# Ranking nanobody variants against a DUF433 domain-containing protein

The target is a DUF433 domain-containing protein: MIKELDRITVNPQICLGQPTIRGMRITVVFVLKLLASQLSIQEVLEAYPELEEEDIRQALNYAAWAVSDYIVSFTSA

The starting nanobody, numbered sequentially rather than by an antibody scheme, is: EVQVVESGGGLVQPGGSLRLSCAASGFTLSIDEYALGWYRQAPGNQHERVAIISGKGKIFYPDSVKGRFTISRDNAKNTGYLQMNSLKSEDTAVYYCAALNLFGESPDYWGQGTQVTVSS

Structure prediction before any mutation:
Amino acid sequence: MIKELDRITVNPQICLGQPTIRGMRITVVFVLKLLASQLSIQEVLEAYPELEEEDIRQALNYAAWAVSDYIVSFTSA
Amino acid sequence: EVQVVESGGGLVQPGGSLRLSCAASGFTLSIDEYALGWYRQAPGNQHERVAIISGKGKIFYPDSVKGRFTISRDNAKNTGYLQMNSLKSEDTAVYYCAALNLFGESPDYWGQGTQVTVSS
């Protein structure tokens, strides 16, 4: 569960504290923007070779958690 | 004024060529900070990526334009380019450039589009 997202980092000194990949200056949001730009996972890995397939999987899982947590916060008011 | 602006669109016959430019102003189109992409949208269709160049210089095209289109950028001129050769009627669309920010510390920038029409 938590260990499955061990590649997602939050550091106030990096990218304005946004979620990033393994402490690098690459945001989760940027990875998602590349996929939304119709790149395959393999093309993303070629574009940014410091990334690994698991980084992308965890970025997607993080986004799914973030959306789920936001929905729960809305309904608990 | 912070923006990207496309130019170079127009009317061309099938088999012809056009070169689009994407000029950045008010910010530096840094290779380390932005991926540069070209997209198009024809009436009744969803938008389609036709080229993207990463900060590491990796370039990707869909099969529909591979071998005919070439993306590049000139960092000294703060400008990206799309060379379109062997144009076909199905390439008719509004073409947009976008600078996508890696760090999330600045906005992405999308141009207003330039019309390309391929007509016999």

Every binding outcome here comes from scoring the interface of a predicted structure, so neither structures nor outcomes are measured.

## Candidate 1: L100D

L100D, in the binder's CDR3, is predicted to bind far more weakly than the starting design, which serves as the reference until a candidate scores above it. The leucine only brushes target F30 and S37. The aspartate variant cannot be placed reliably, so its contacts are unknown. A plausible cost is that a charged group loses water beside an aromatic ring without gaining a partner.

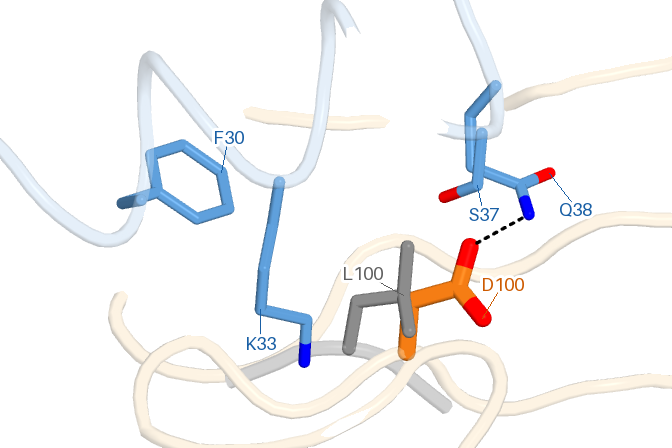
L100D is shown near target F30, K33, S37 and Q38, with the old side chain gray, the new one orange and target residues blue. Here and below, any dashes link polar atoms that lie close in one sampled model; the text goes by what most predictions agree on, which may be fewer bonds.

## Candidate 2: K58M and G104N

Together, K58M in CDR2 and G104N in CDR3 score far below the reference. Binder K58 lies against target E46 and A47, while the G104 backbone hydrogen-bonds to target Q18. The variant's binding position is uncertain. Removing a positive charge near a glutamate could hurt, as could replacing a flexible glycine, but the two effects cannot be separated.

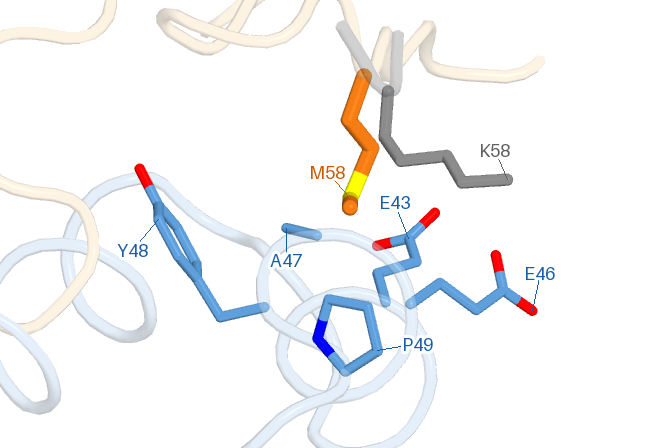
K58M is shown near target E43, E46 and A47, with the variant laid onto the reference pose.

## Candidate 3: L102Y

The CDR3 edit L102Y is expected to hurt binding greatly. In the reference, the leucine rests against target F30 and Y48, and its backbone hydrogen-bonds to target T27. No dependable complex emerges with tyrosine. Its broad, rigid ring may fit poorly beside the target's aromatic side chains.

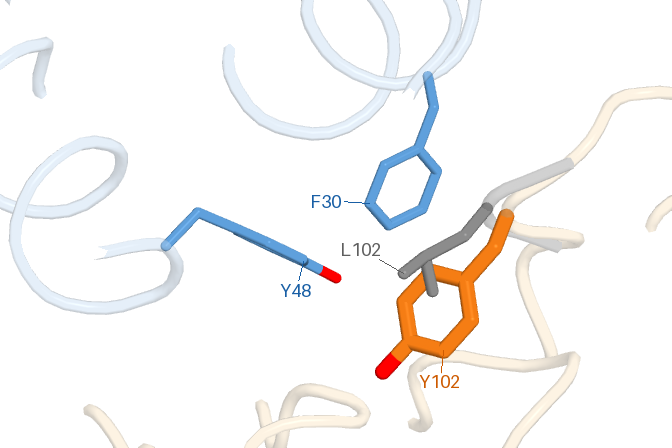
L102Y appears beside target F30 and Y48.

## Candidate 4: L102K

With L102K, predicted binding is reduced. Lysine has a hydrocarbon stem that could in principle replace the leucine against target F30 and Y48, but its charged tip needs water or a polar partner. The loop in this reference may be unable to satisfy both needs, although the modelled complex is too uncertain to tell.

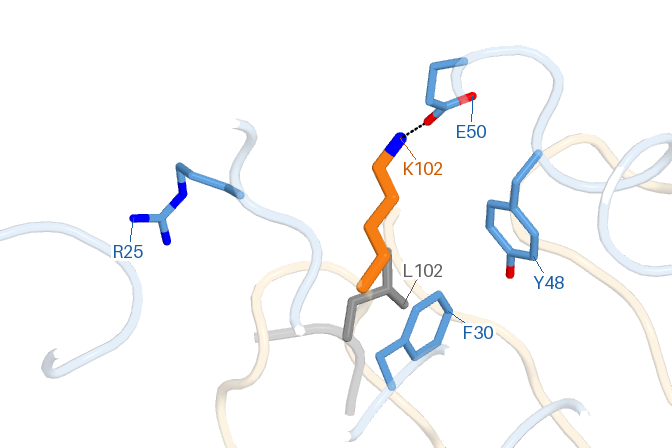
L102K is drawn with target R25, F30, Y48 and E50.

## Candidate 5: E105Q

E105Q, also in CDR3, is predicted to impair binding. The glutamate forms a salt bridge with target R25, lies against target C15 and L16, and hydrogen-bonds to the C15 backbone. Glutamine has nearly the same shape but no charge. Loss of the salt bridge is therefore the natural inference, though the variant's contacts are unresolved.

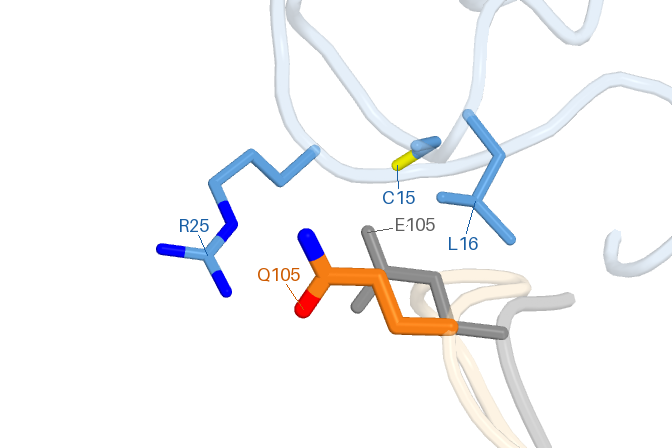
E105Q is shown with target C15, L16 and R25.

## Candidate 6: A35N

A35N, in CDR1, scores far below the reference. The alanine's methyl group sits against target F30, and the asparagine variant has no trustworthy placement. A larger, polar amide probably crowds this spot while finding little to hydrogen-bond with.

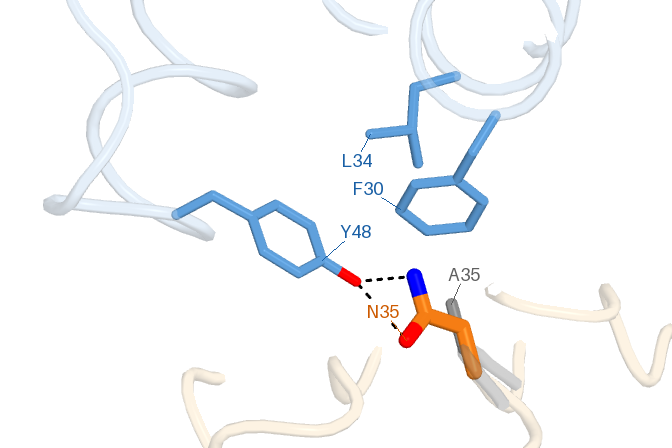
Target F30, L34 and Y48 are drawn around A35N.

## Candidate 7: I52L and G104L

The pair I52L in CDR2 and G104L in CDR3 is predicted to bind more weakly. Binder I52 contacts target L39, and G104 makes its backbone hydrogen bond to target Q18. Neither leucine can be located with confidence. Both candidates that replace G104 have scored lower, which suggests that the loop favors glycine, but each carries another edit that could be responsible.

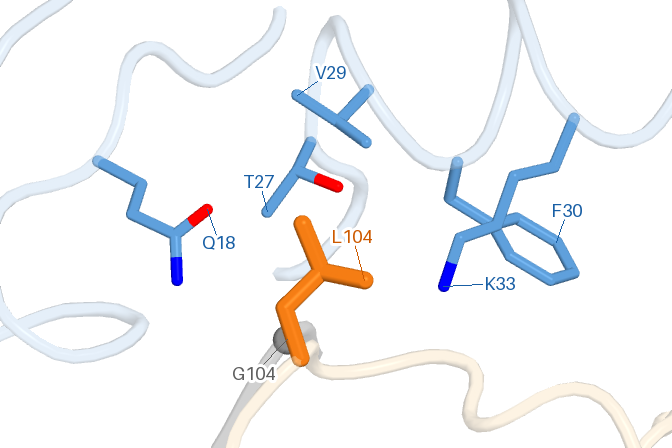
G104L is shown near target Q18, T27, V29 and F30.

## Candidate 8: L102R

L102R is expected to hurt binding. It exchanges the compact leucine against target F30 and Y48 for a long, charged side chain, and the resulting complex is poorly defined. With the rest of CDR3 as it stands, leucine scores above tyrosine, lysine and arginine, perhaps because this version of the loop has trouble accommodating longer residues.

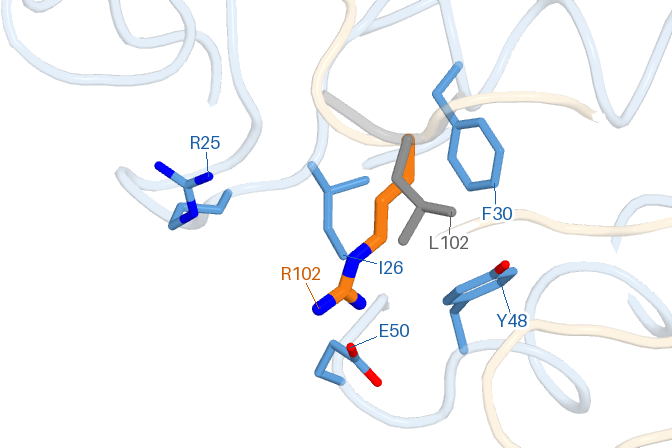
L102R appears with target R25, I26, F30 and Y48.

## Candidate 9: K58N

Predicted binding is reduced by K58N in CDR2. The lysine reaches target E46 and A47, whereas the asparagine's contacts cannot be established. A shorter, neutral side chain would plausibly give up both some packing and the general attraction to this acidic part of the target helix.

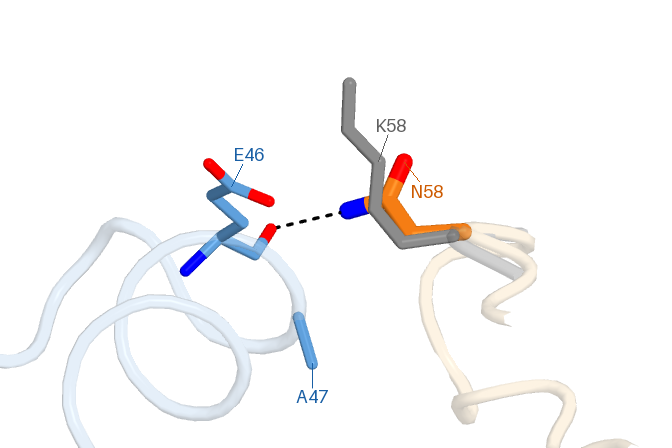
K58N is drawn beside target E46 and A47.

## Candidate 10: K56F

The CDR2 variant K56F is predicted to bind much more weakly, so the starting design remains the reference. The lysine makes only glancing contact with target A47, P49 and E50, and the variant is not reliably positioned. These contacts do not explain so large a drop, though a positive, water-friendly residue may suit the neighborhood of E50.

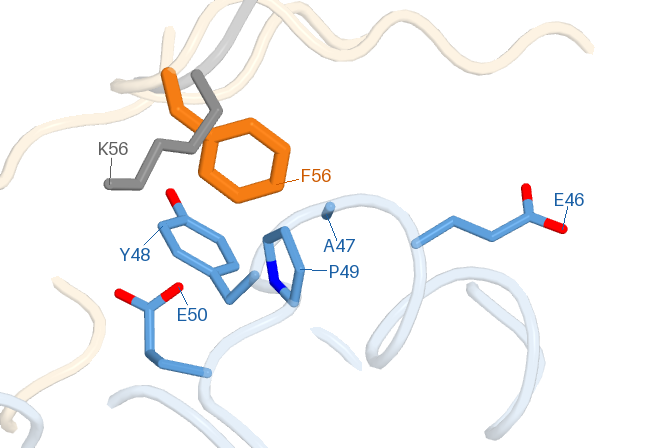
K56F is shown near target A47, P49 and E50, with the variant superimposed on the reference pose.

## Candidate 11: F103S

F103S, in CDR3, is predicted to bind far more tightly and becomes the reference. The phenylalanine leans on target R25 and hydrogen-bonds through its backbone to target Q18. Serine keeps that bond but gives up the packing, and binder framework residue R49 loses its salt bridge with target E43.

Lost contacts alone cannot account for a gain. One possibility is that the bulky ring strains the loop, and a small residue lets it settle against the target.

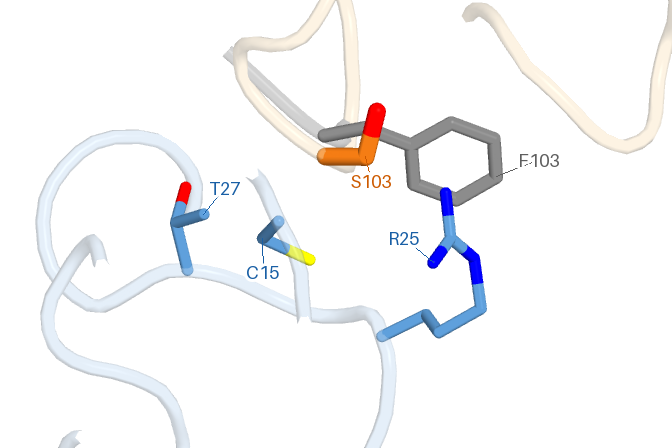
F103S is shown with target C15, R25 and T27.

## Candidate 12: L102K

On the reference carrying S103, L102K is predicted to improve binding and is carried forward. Lysine preserves the leucine's contacts with target F30 and Y48 and its backbone hydrogen bonding to target T27, and adds packing against target I26. Elsewhere, binder K58 loses contact with target E46.

The same edit scores lower next to F103, so its effect depends on its neighbor. The smaller serine may give the lysine room to lay its stem along the hydrophobic surface.

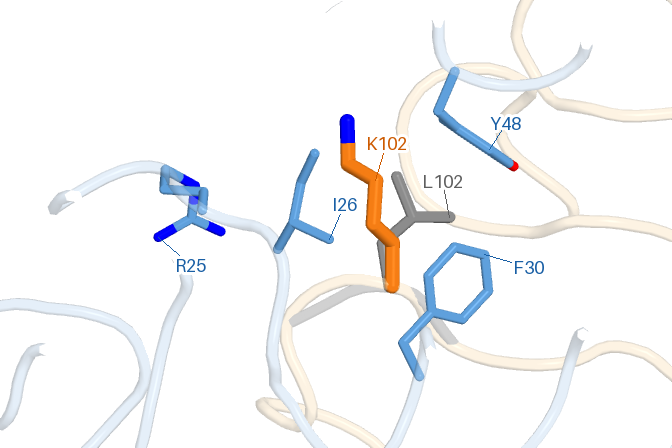
L102K is drawn among target R25, I26, F30 and Y48.

## Candidate 13: K102T

K102T scores below the new reference and is not kept. Threonine retains the contacts with target I26 and F30 and the backbone bonding to T27, but no longer reaches target Y48. Binder L100 also loses its packing against target F30, while binder E105 gains a hydrogen bond to the target C15 backbone. The likely lesson is that position 102 needs enough length to reach Y48.

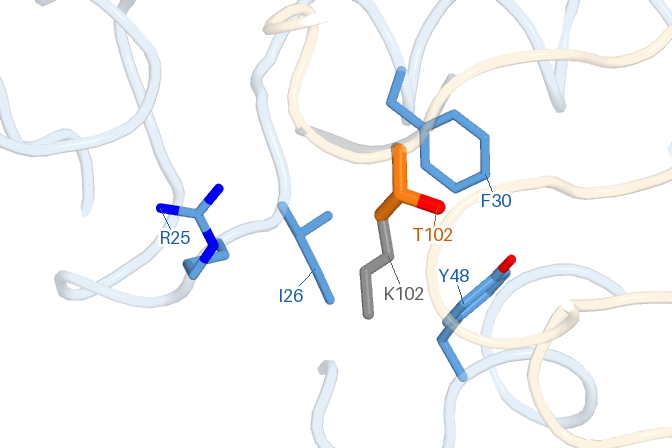
K102T appears beside target I26, F30 and Y48.

## Candidate 14: F60M and S103G

Combining F60M in CDR2 with S103G in CDR3 is expected to hurt binding severely. Binder F60 spreads across target L39, E43, E46 and A47, while S103 in this reference only grazes target C15, Q18, R25 and T27. The variant yields no reliable arrangement. Methionine may cover the helix less well than a flat ring, or glycine may loosen the loop too much; neither edit is tested alone.

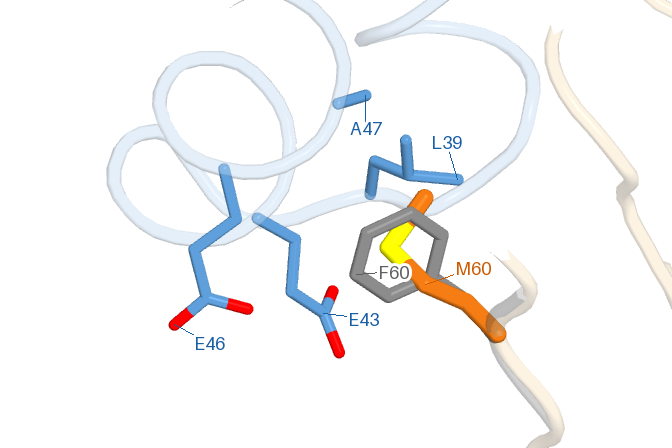
F60M is shown against target L39, E43, E46 and A47, with the variant overlaid on the reference pose.

## Candidate 15: S103T

With S103T, predicted binding is essentially unchanged, and the reference keeps serine. Threonine turns the serine's faint contacts into packing against target C15 and R25 and a backbone hydrogen bond to target Q18. However, binder E33 loses a salt bridge with target R25, and binder L100 loses its packing against target F30. The gains and losses may roughly cancel.

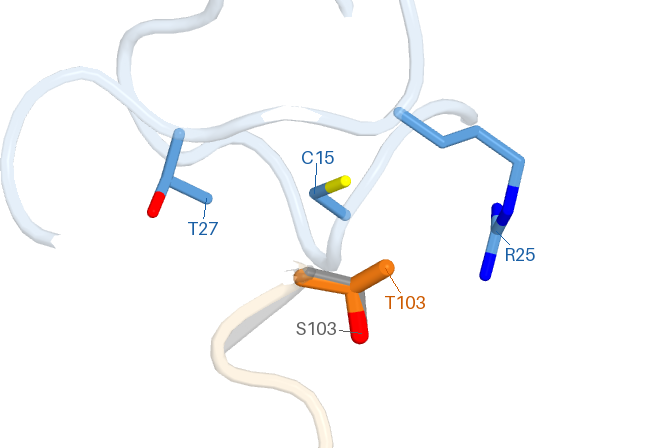
S103T is drawn with target C15, R25 and T27.

## Candidate 16: S54K and E105D

S54K in CDR2, paired with E105D in CDR3, is predicted to impair binding greatly. Binder S54 sits against target A47 and Y48 and hydrogen-bonds to the A47 backbone, whereas lysine merely skims A47. Aspartate at 105 keeps the salt bridge with target R25 but, being shorter, gives up the packing against target C15 and L16.

Binder R49, G55 and L100 also lose interactions with target Q38, Y48 and F30, respectively. Both edited sites lose contacts, so either edit or both could be responsible.

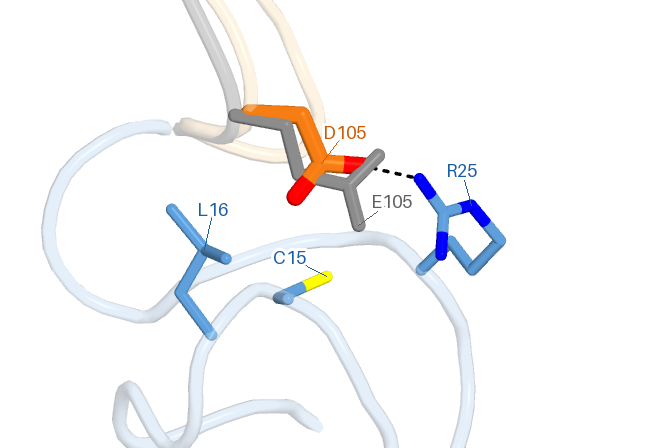
E105D is shown beside target C15, L16 and R25.

## Candidate 17: S54I and S103T

The candidate with S54I and S103T is predicted to bind more tightly, and both edits enter the reference. Isoleucine gives up the serine's hydrogen bond, keeps contact with target A47 and Y48, and extends to target L34. T103 again meets target C15 and R25 and bonds to Q18, with the same losses at binder E33 and L100. Binder R49 shifts its packing from target Q38 to S37.

Because S103T alone makes little difference, S54I probably supplies the gain, though the edits could cooperate. Covering this hydrophobic patch appears to be worth more than the lost hydrogen bond.

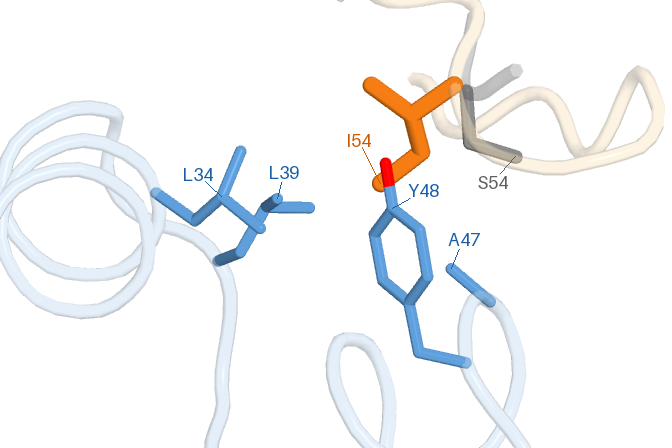
S54I appears among target L34, L39, A47 and Y48.

## Candidate 18: K102R

K102R scores about level with the reference, so lysine stays. Arginine keeps the packing against target I26, F30 and Y48 and the backbone bonding to T27, and adds a hydrogen bond to the target R25 backbone. That bond brings no evident benefit, perhaps because it only replaces one with water. In this loop, either long stem seems to serve.

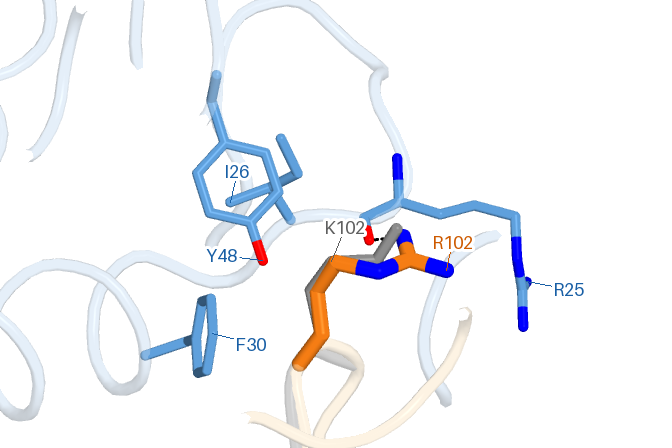
K102R is shown with target R25, I26, F30 and Y48.

## The final design: S54I, L102K and F103T

The best design overall is candidate 17: EVQVVESGGGLVQPGGSLRLSCAASGFTLSIDEYALGWYRQAPGNQHERVAIIIGKGKIFYPDSVKGRFTISRDNAKNTGYLQMNSLKSEDTAVYYCAALNKTGESPDYWGQGTQVTVSS

It differs from the start by S54I, L102K and F103T, the last reached by way of serine. It is predicted to bind far more tightly than the starting design, and its interface is modelled with confidence.

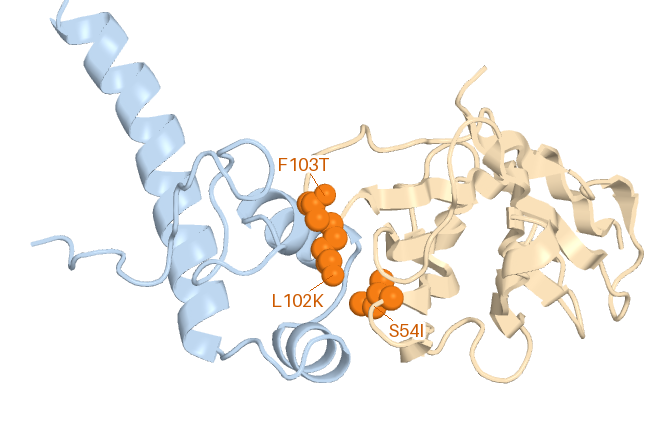
The whole final complex is shown with the target pale blue, the binder pale orange and the side chains that differ from the start as orange spheres.

## What the predictions favor against this target

The predictions favor nonpolar contact with the patch formed by target I26, F30, L34 and Y48. Binder position 35 does best as a small alanine, and 54 as a branched, hydrophobic isoleucine. Position 102 favors a flexible side chain long enough to reach target Y48, but lysine and arginine work there only beside a small residue at 103, such as serine or threonine.

CDR3 also supplies polar anchors. The backbone of binder residues 102 to 104 bonds to target T27 and Q18, and glycine remains the safest choice at 104. Binder E105 offers both the charge for target R25 and the reach for C15 and L16. In CDR2, the predictions support keeping hydrophobic I52 and aromatic F60 near target L39, and lysines at 56 and 58 near the target's glutamates. Binder D108 pairs with target K33, and framework residues Y39, H47 and R49 hydrogen-bond to the target's S37–Q38 segment, although these binder positions are not varied.

The predictions disfavor aromatic rings at binder positions 56, 102 and 103, aspartate at 100, asparagine at 35 or 58, threonine at 102 and neutral glutamine at 105. Lysine at 54, methionine at 60 and aspartate at 105 are also suspect, but only on the evidence of paired edits.